Biochemist: The target is a hydrogenase maturation protease from a Rhodospirillaceae bacterium, and the binder is a nanobody.

Target: MTVLFLGVGNLQRADDGAGPALAERLAADQSFAKKGIEVQPHSGEGASLMPLWEGADRVVIVDAMKSGKPLGTICRFDAINDTLKPDVFRYSSHLFGLAEATELSRALGTLPKAMIIYGIEGEEFTFGAAMSAQVEAALAEVETAVRKEFADL

Starting nanobody: DVQLVESGGGSVQAGGSLRLSCAASGRTSSLLSMAWFRQAPGKEREFVVAINLYGGSTSYADSVKGRFTISVDNAKDTVYLQMNSLKPEDTAVYYCAADSMLIPNVEDYDYWGLGTQVTVSS

The two are predicted to dock like this:
């Protein structure tokens, strides 16, 4: 059984650091390791994402989004049972990122058995800038939700 | 698509209690939030309460704090609104709403029920 948490983004870019920041918090929590949950930060580069989740039983991902919604908006997508809107996760320095990799895996039939993606709407992405207070607050709420996603383990 | 069905509305005297239910069905797997709104005759629809289905954080309108309590079932597709110490000004059609998003300070939800009438007589 492969159970995976991915914190997608860049710690050095303010609101884009939300995913990796959560990954650091969860990796420090020994209960995740005891449950066999693999926790890692990830840049969001799609070619390296797809092999990580192919064949997995459960994947939960947290990434920043820039979709025109108010700062701190939280979005939950069940990538298996619902239609993912790739343009929601289009903030990326990568030509082939999380949204593109997800939709390609869907088309190829290589998505994991279960995949939940949390997005947090960001506004500040400048290198070296601090994460906005609104994204910090949203991240705390997302952490609680992510722990709930794994509560049955 | 998501369908929302409210139940539990009715008539009660001031000081009384009612419990509303809202059952979500259809493509509910991405839902993150559910909420209750209400609309009295001749007034605009107003926010009552919202809940994060995956963590249980709640937000109540000031007019109902301490009197109303929202809860969610284990399957995360049904929410309940326990309404205590009801007042005539609580008289309204109560609507259930649901969304895959939690948007700060916004009442814009993707899915809405048809509503259930609550009447509180003095």
């Amino acid at each position: 059984m492969t159970v995976l948490f991915l914190g997608v983004g860049n710690l050095q870019r303010a609101d884009d650091g939300a995913g990796p920041a959560l990954a650091e918090r969860l990796a420090a929590d020994q209960s995740f390791a005891k449950k066999g949950i693999e926790v890692q930060p990830h840049s969001g580069e799609g070619a390296s994402l797809m092999p990580l989740w192919e064949g997995a039983d459960r994947v939960v991902i947290v990434d920043a989004m820039k979709s025109g919604k108010p700062l701190g908006t939280i979005c939950r997508f069940d990538a298996i049972n619902d239609t993912l809107k790739p343009d929601v996760f289009r903030y990326s320095s990568h030509l082939f990122g999380l949204a593109e990799a997800t939709e390609l895996s869907r088309a190829l039939g290589t998505l994991p058995k279960a995949m939940i993606i949390y997005g947090i709407e960001g506004e500040e992405f400048t290198f070296g800038a601090a994460m906005s207070a609104q994204v910090e607050a949203a991240l705390a709420e997302v952490e609680t939700a992510v722990r709930k996603e794994f509560a049955d383990l | 698509d998501v369908q929302l069905v409210e139940s539990g509305g009715g008539s009660v005297q001031a000081g009384g209690s009612l419990r509303l239910s809202c059952a979500a069905s259809g493509r509910t797997s991405s839902l993150l939030s559910m909420a209750w709104f209400r609309q009295a005759p001749g007034k605009e629809r107003e926010f009552v309460v919202a809940i994060n289905l995956y963590g249980g954080s709640t937000s109540y309108a000031d007019s109902v704090k301490g009197r109303f309590t929202i809860s969610v079932d284990n399957a995360k597709d049904t929410v309940y609104l326990q309404m205590n110490s009801l007042k005539p000004e609580d008289t309204a059609v109560y609507y259930c709403a649901a969304d895959s998003m939690l948007i700060p300070n916004v009442e814009d939800y993707d899915y809405w029920g048809l509503g259930t009438q609550v009447t509180v007589s003095s």

Where is the site?

Structural biologist: It spans the target's strand from Thr73 to Asp78, nearby loops, and a helix face from Glu141 to Glu149. Numbering is sequential along each chain, rather than by an antibody scheme. All structures and outcomes here are computed, not measured. Each mutant is built on and compared with the reference, the best design so far.

Biochemist: What does Ser100Asn do in the nanobody's CDR3?

Structural biologist: Ser100 makes a backbone-to-backbone hydrogen bond with target Arg76. The edit is predicted to be advantageous, and this mutant becomes the reference. Asn100 keeps the same bond, so the contacts leave the gain unexplained.

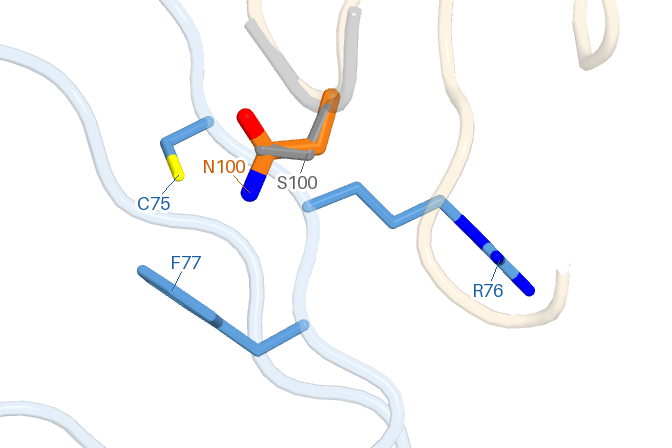
Ser100Asn near target Cys75, Arg76 and Phe77, with the old side chain gray, the new one orange and target residues blue. These views use one predicted model apiece and draw its polar contacts as dashes; the description keeps to bonds found in a majority of the models.

Biochemist: And Leu32Gly + Tyr54Arg + Leu102Asn + Pro104Phe?

Structural biologist: Leu32 in CDR1 rests on target Ile74 and Arg76. Tyr54 in CDR2 hydrogen-bonds to Arg76 and lies against it, Ala145 and Glu149. In CDR3, Leu102 pairs with the Ile74 backbone and touches Glu141, while Pro104 meets Gly72 and Thr73. Predicted binding is greatly reduced, with no reliable placement of the nanobody. Losing nonpolar packing may matter, but no single edit can be blamed.

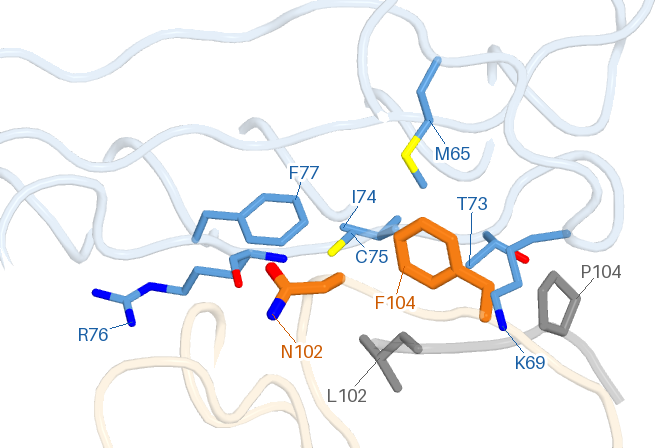
Pro104Phe and Leu102Asn, overlaid on the reference pose, near target Thr73, Ile74 and Cys75.

Biochemist: What about Tyr54Gln alone?

Structural biologist: Tyr54 bridges the target's strand and helix. The modelled interface deteriorates sharply. Gln54 still touches Arg76 and Ala145, but loses the hydrogen bond and the Glu149 contact. A slim, flexible amide probably covers this surface less well than a ring.

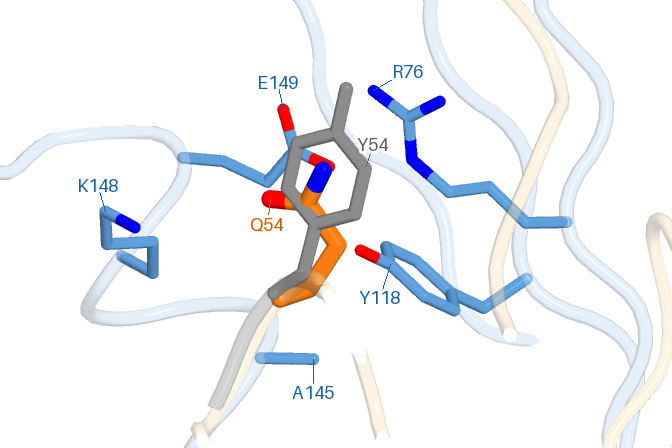
Tyr54Gln near target Arg76, Ala145 and Glu149.

Biochemist: How does Ser29Asp fare in CDR1?

Structural biologist: Ser29 hydrogen-bonds to target Asp78 and, through backbone, to Arg76. Predicted affinity is much lower. Asp29 keeps the Arg76 bond and gains one to Asn81, but puts its negative charge beside Asp78, so repulsion is the likely cause. Binder Pro104 also leaves target Thr73.

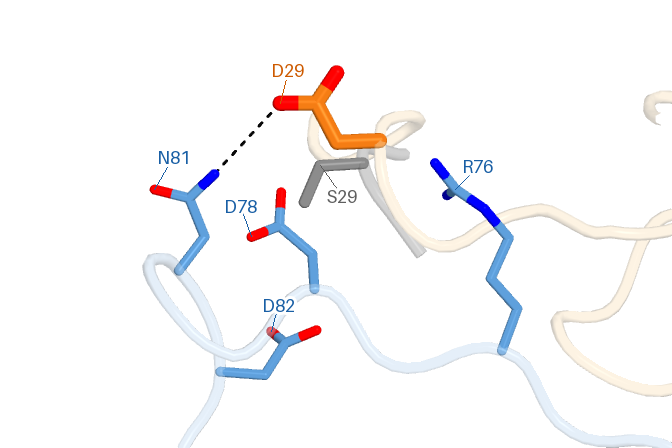
Ser29Asp near target Arg76, Asp78 and Asn81.

Biochemist: Take Ser30Pro + Asn52Tyr + Leu102Gly + Ile103Val.

Structural biologist: Ser30 hydrogen-bonds to target Asp82 and the Asp78 backbone, and Asn52 to Glu141. Leu102 pairs with Ile74, and Ile103 touches Pro70. The combination is predicted to be severely damaging, and no convincing complex emerges. Proline restricts a backbone and glycine loosens it, so altered loop shapes could contribute.

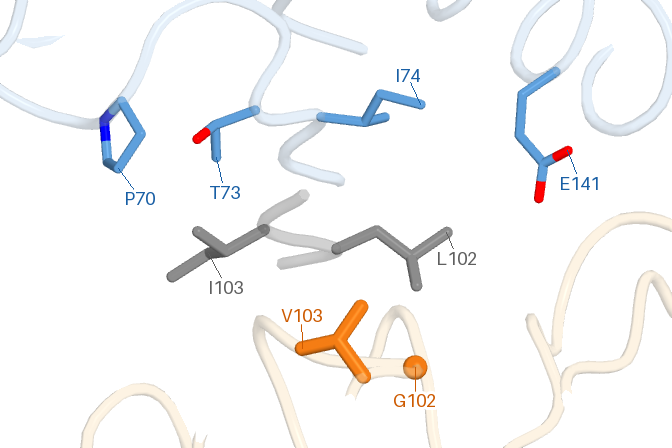
Ile103Val and Leu102Gly, overlaid on the reference pose, near target Pro70, Ile74 and Glu141.

Biochemist: What happens with Arg27Tyr + Tyr54Phe + Met101Leu + Leu102Gln?

Structural biologist: Arg27 forms a salt bridge with target Asp82, Tyr54 bonds to Arg76, Met101 lies against Lys69, Thr73 and Cys75, and Leu102 touches Ile74 and Glu141. Predicted affinity is far lower. Tyr27 finds no lasting partner, and Phe54 keeps the packing without the hydrogen bond. Leu101 loses Thr73, while Gln102 and the unedited Asn52 both lose Glu141. These losses may add up, but their shares are unknown.

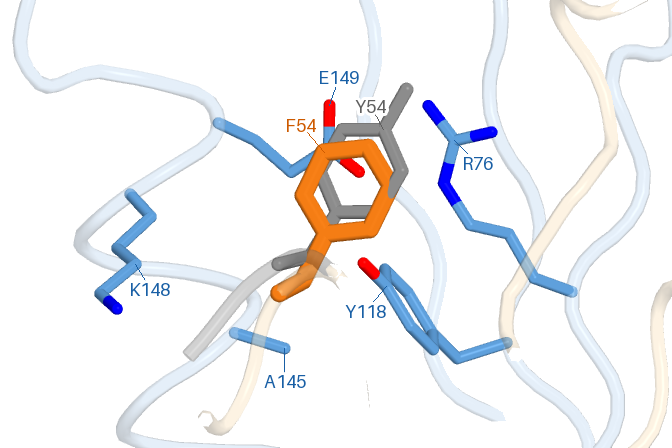
Tyr54Phe near target Arg76, Ala145 and Glu149.

Biochemist: And Tyr54Arg + Asn100Ser + Leu102Phe + Pro104Phe?

Structural biologist: Tyr54 and Asn100 contact target Arg76, Leu102 contacts Ile74, and Pro104 meets Gly72 and Thr73. The modelled interface deteriorates badly, leaving the pose uncertain. Arg54 would bring positive charge near the target's Arg76 and Lys148, one possible cause among several.

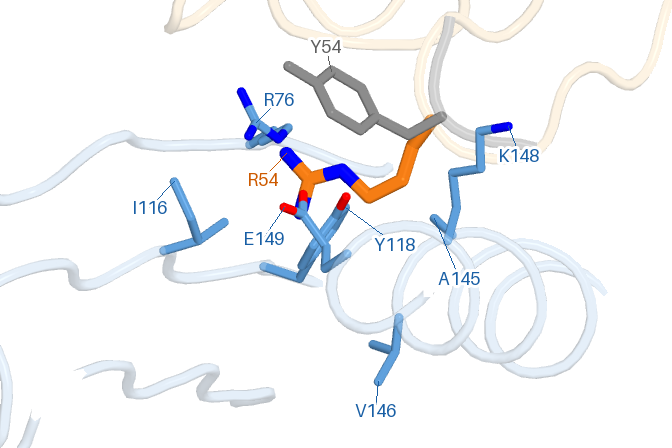
Tyr54Arg, overlaid on the reference pose, near target Arg76, Lys148 and Glu149.

Biochemist: What does Ile103Thr do by itself?

Structural biologist: Ile103 leans on target Pro70. The edit is predicted to be tolerated, with little change, so the reference stays. Thr103 has no persistent contact, and binder Pro104 leaves Gly72 and Thr73. Meanwhile Ser29 gains a bond to target Asn81, and Leu32 reaches Cys75. The Pro70 contact seems dispensable.

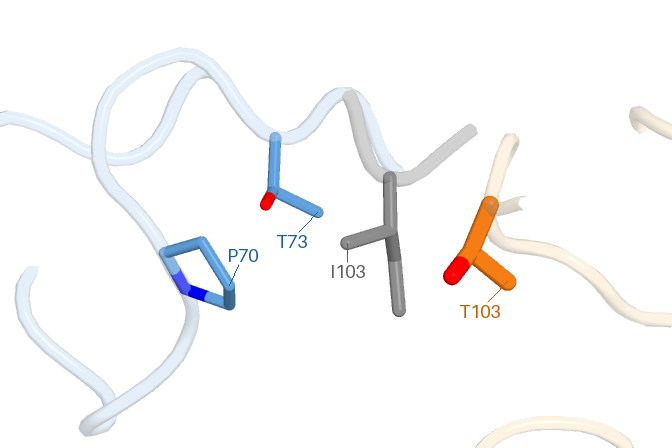
Ile103Thr near target Pro70 and Thr73.

Biochemist: How about Ser29Asn + Tyr54Ile + Ser57Tyr + Ile103Ser?

Structural biologist: Ser29 bonds to target Asp78, Tyr54 to Arg76, and Ser57 in CDR2 to Glu141, while Ile103 touches Pro70. Predicted binding is strongly reduced, without a trustworthy pose. Removing the ring at 54 and enlarging two small hydrogen-bonding residues could each contribute.

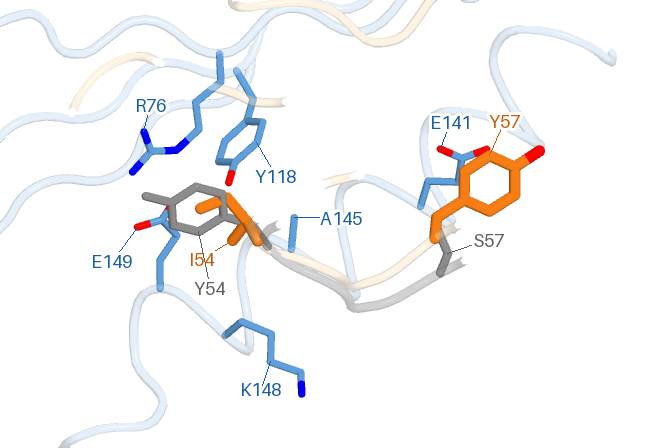
Tyr54Ile and Ser57Tyr near target Arg76, Glu141 and Ala145.

Biochemist: And Ser29Thr + Ser30Asp + Met101Ile + Leu102Gln?

Structural biologist: The serines bond to the target's acidic patch at Asp78 and Asp82, while Met101 and Leu102 lie along its strand around Ile74 and Cys75. Together the edits are predicted to be highly damaging, and the nanobody finds no dependable position. Asp30 might be repelled by that patch, though its effect isn't isolated.

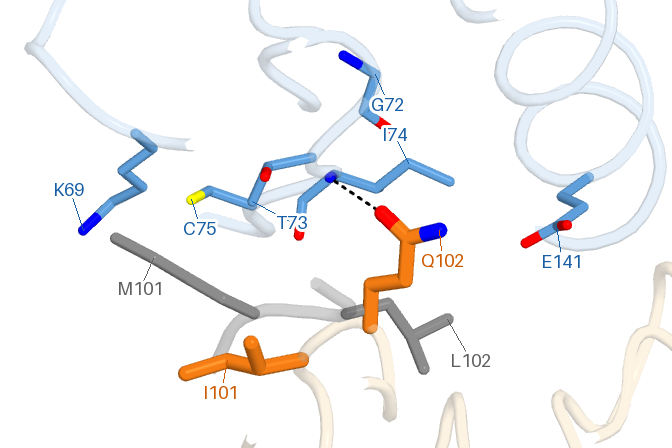
Leu102Gln and Met101Ile near target Lys69, Ile74 and Cys75.

Biochemist: What comes of Tyr54Ser + Asn100Ser + Leu102Asn + Pro104Phe?

Structural biologist: Tyr54 spans target Arg76 and the helix, and the CDR3 residues follow the target from Gly72 to Arg76. Predicted affinity is lower by a wide margin, and the binding mode is unresolved. Serine would leave much of the ring's space empty, though the CDR3 edits may also matter.

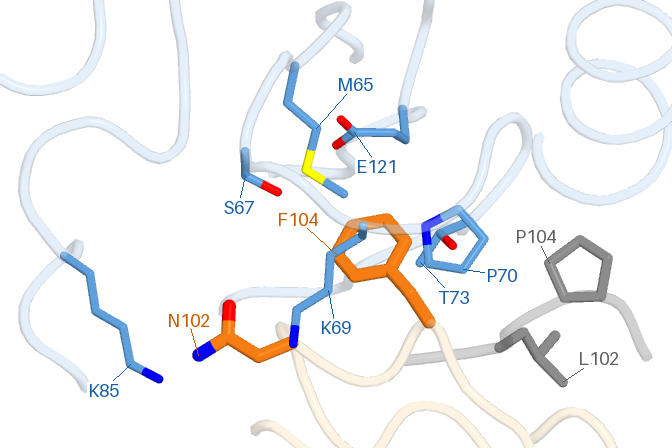
Pro104Phe and Leu102Asn, overlaid on the reference pose, near target Lys69, Pro70 and Thr73.

Biochemist: What about Ser30Gly?

Structural biologist: Ser30 hydrogen-bonds to target Asp82 and the Asp78 backbone. Predicted binding is essentially unchanged, and the reference stays. Gly30 only grazes Arg76 and Asp78, so the serine's bonds apparently add little, perhaps because water can replace them.

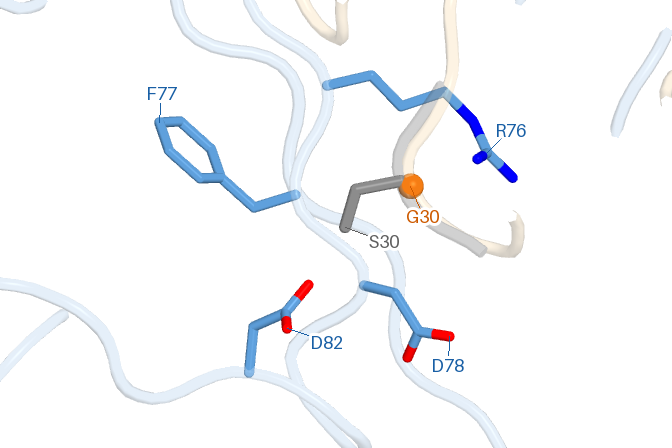
Ser30Gly near target Arg76, Asp78 and Asp82.

Biochemist: And Ile103Phe?

Structural biologist: Ile103 again starts against target Pro70. The modelled interface is about as good as before, and the edit isn't kept. Phe103 holds no stable contact, binder Pro104 loses Gly72 and Thr73, and Tyr54 gains a backbone bond with target Ala145. Since threonine is also tolerated, position 103 looks peripheral.

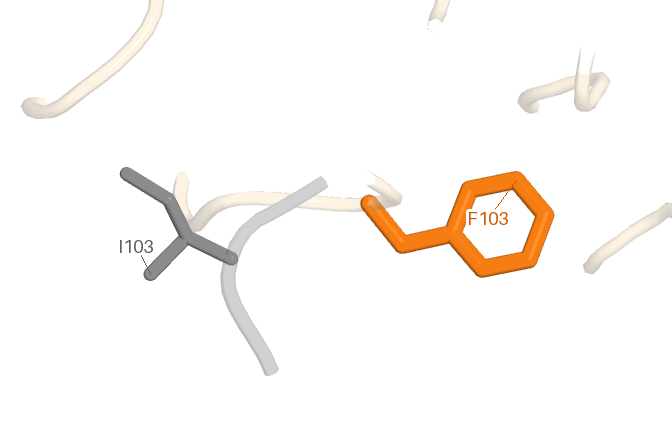
Ile103Phe, with the old binder overlaid on the new pose and no target residue near enough to draw.

Biochemist: How does Leu32Tyr + Tyr54Trp + Asp99Gly + Ile103Thr fare?

Structural biologist: Leu32 rests on target Ile74 and Arg76, Tyr54 on Arg76, Ala145 and Glu149, and Ile103 on Pro70. Asp99 in CDR3 has no regular partner. The modelled interface improves, and this becomes the reference. Tyr32 extends its packing to target Tyr118, and Trp54 to Lys148, although the side-chain bond from 54 to Arg76 goes. Gly99 and Thr103 make no lasting contact. Elsewhere, Arg27 reaches target Asn81, Asp108 forms a salt bridge with target Lys69, Ser29 stops packing against Asp78, and Ser30 loses its bonds. Broader aromatic coverage is a plausible reason, but the credit belongs to the whole set.

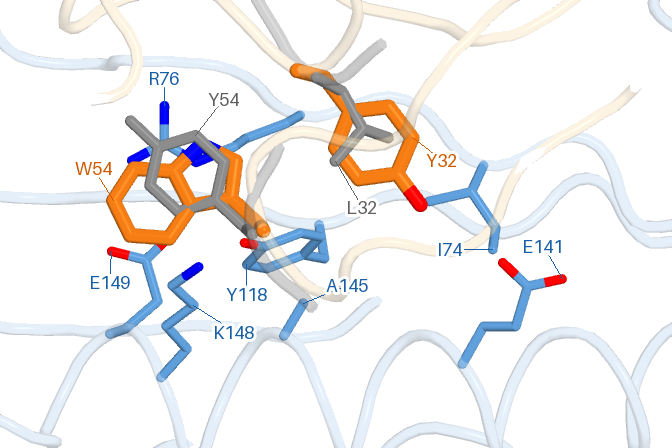
Tyr54Trp and Leu32Tyr near target Ile74, Arg76, Tyr118 and Lys148.

Biochemist: What about Tyr32Leu + Trp54Arg + Asn100Ser + Thr103Ile?

Structural biologist: Tyr32 and Trp54 both lie against target Arg76, Asn100 bonds to its backbone, and Thr103 has no steady partner. Predicted binding is drastically reduced, with no credible pose. Apart from Trp54Arg, these edits restore starting residues, which casts suspicion on arginine beside the target's Arg76 and Lys148 without isolating it.

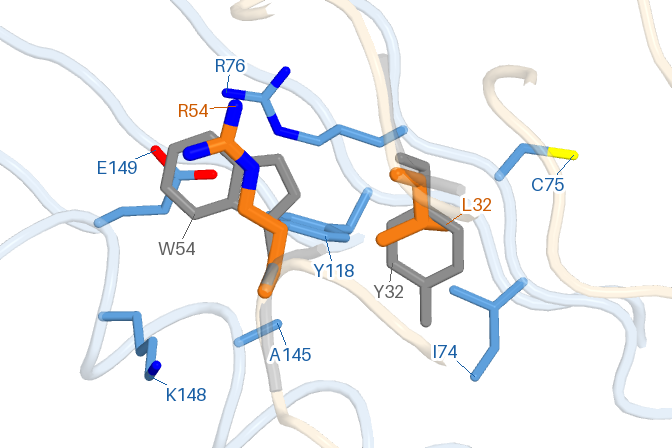
Trp54Arg and Tyr32Leu near target Ile74, Arg76, Tyr118 and Lys148.

Biochemist: And Ser57Val?

Structural biologist: Ser57 hydrogen-bonds to target Glu141. Predicted affinity is lower, so the reference stays. Val57 touches Glu141 but has no hydroxyl to offer the carboxylate, which probably accounts for the cost. Binder Leu31 also loses its backbone bond with target Arg76.

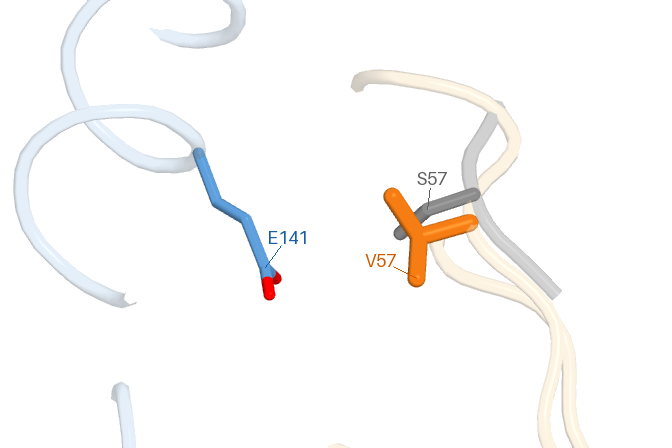
Ser57Val beside target Glu141.

Biochemist: Which design is best overall?

Structural biologist: The one carrying Leu32Tyr + Tyr54Trp + Asp99Gly + Ser100Asn + Ile103Thr. Its predicted binding is greatly improved over the start, and its interface is modelled with confidence.

Final nanobody: DVQLVESGGGSVQAGGSLRLSCAASGRTSSLYSMAWFRQAPGKEREFVVAINLWGGSTSYADSVKGRFTISVDNAKDTVYLQMNSLKPEDTAVYYCAAGNMLTPNVEDYDYWGLGTQVTVSS

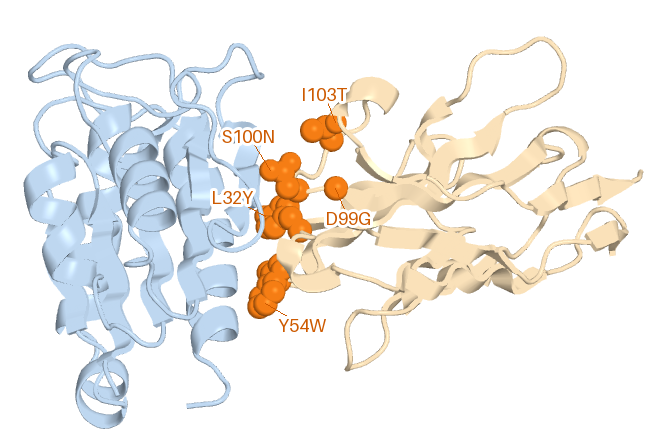
The final complex, with the target pale blue, the binder pale orange and side chains that differ from the start as orange spheres.

Biochemist: So what does this target want from a binder?

Structural biologist: The predictions favor a binder centered on target Arg76, with backbone bonds from Ser29, Leu31 and Asn100 and aromatic packing around it. That means a large ring at binder position 54 against the helix and, less certainly, tyrosine at 32 reaching target Ile74 and Tyr118. They favor small, neutral hydroxyl side chains at 29 and 57, facing target Asp78 and Glu141. The best design also pairs Arg27 with target Asp82 and Asp108 with target Lys69, and rests Met101 on Lys69 and Cys75, though none of these is tested alone. Positions 30 and 103 allow some variation.

The predictions disfavor an acid at 29, a nonaromatic residue at 54 and a nonpolar one at 57. Every mutant that replaces Leu102 also fares poorly, but always with other edits, so keeping it is only a precaution.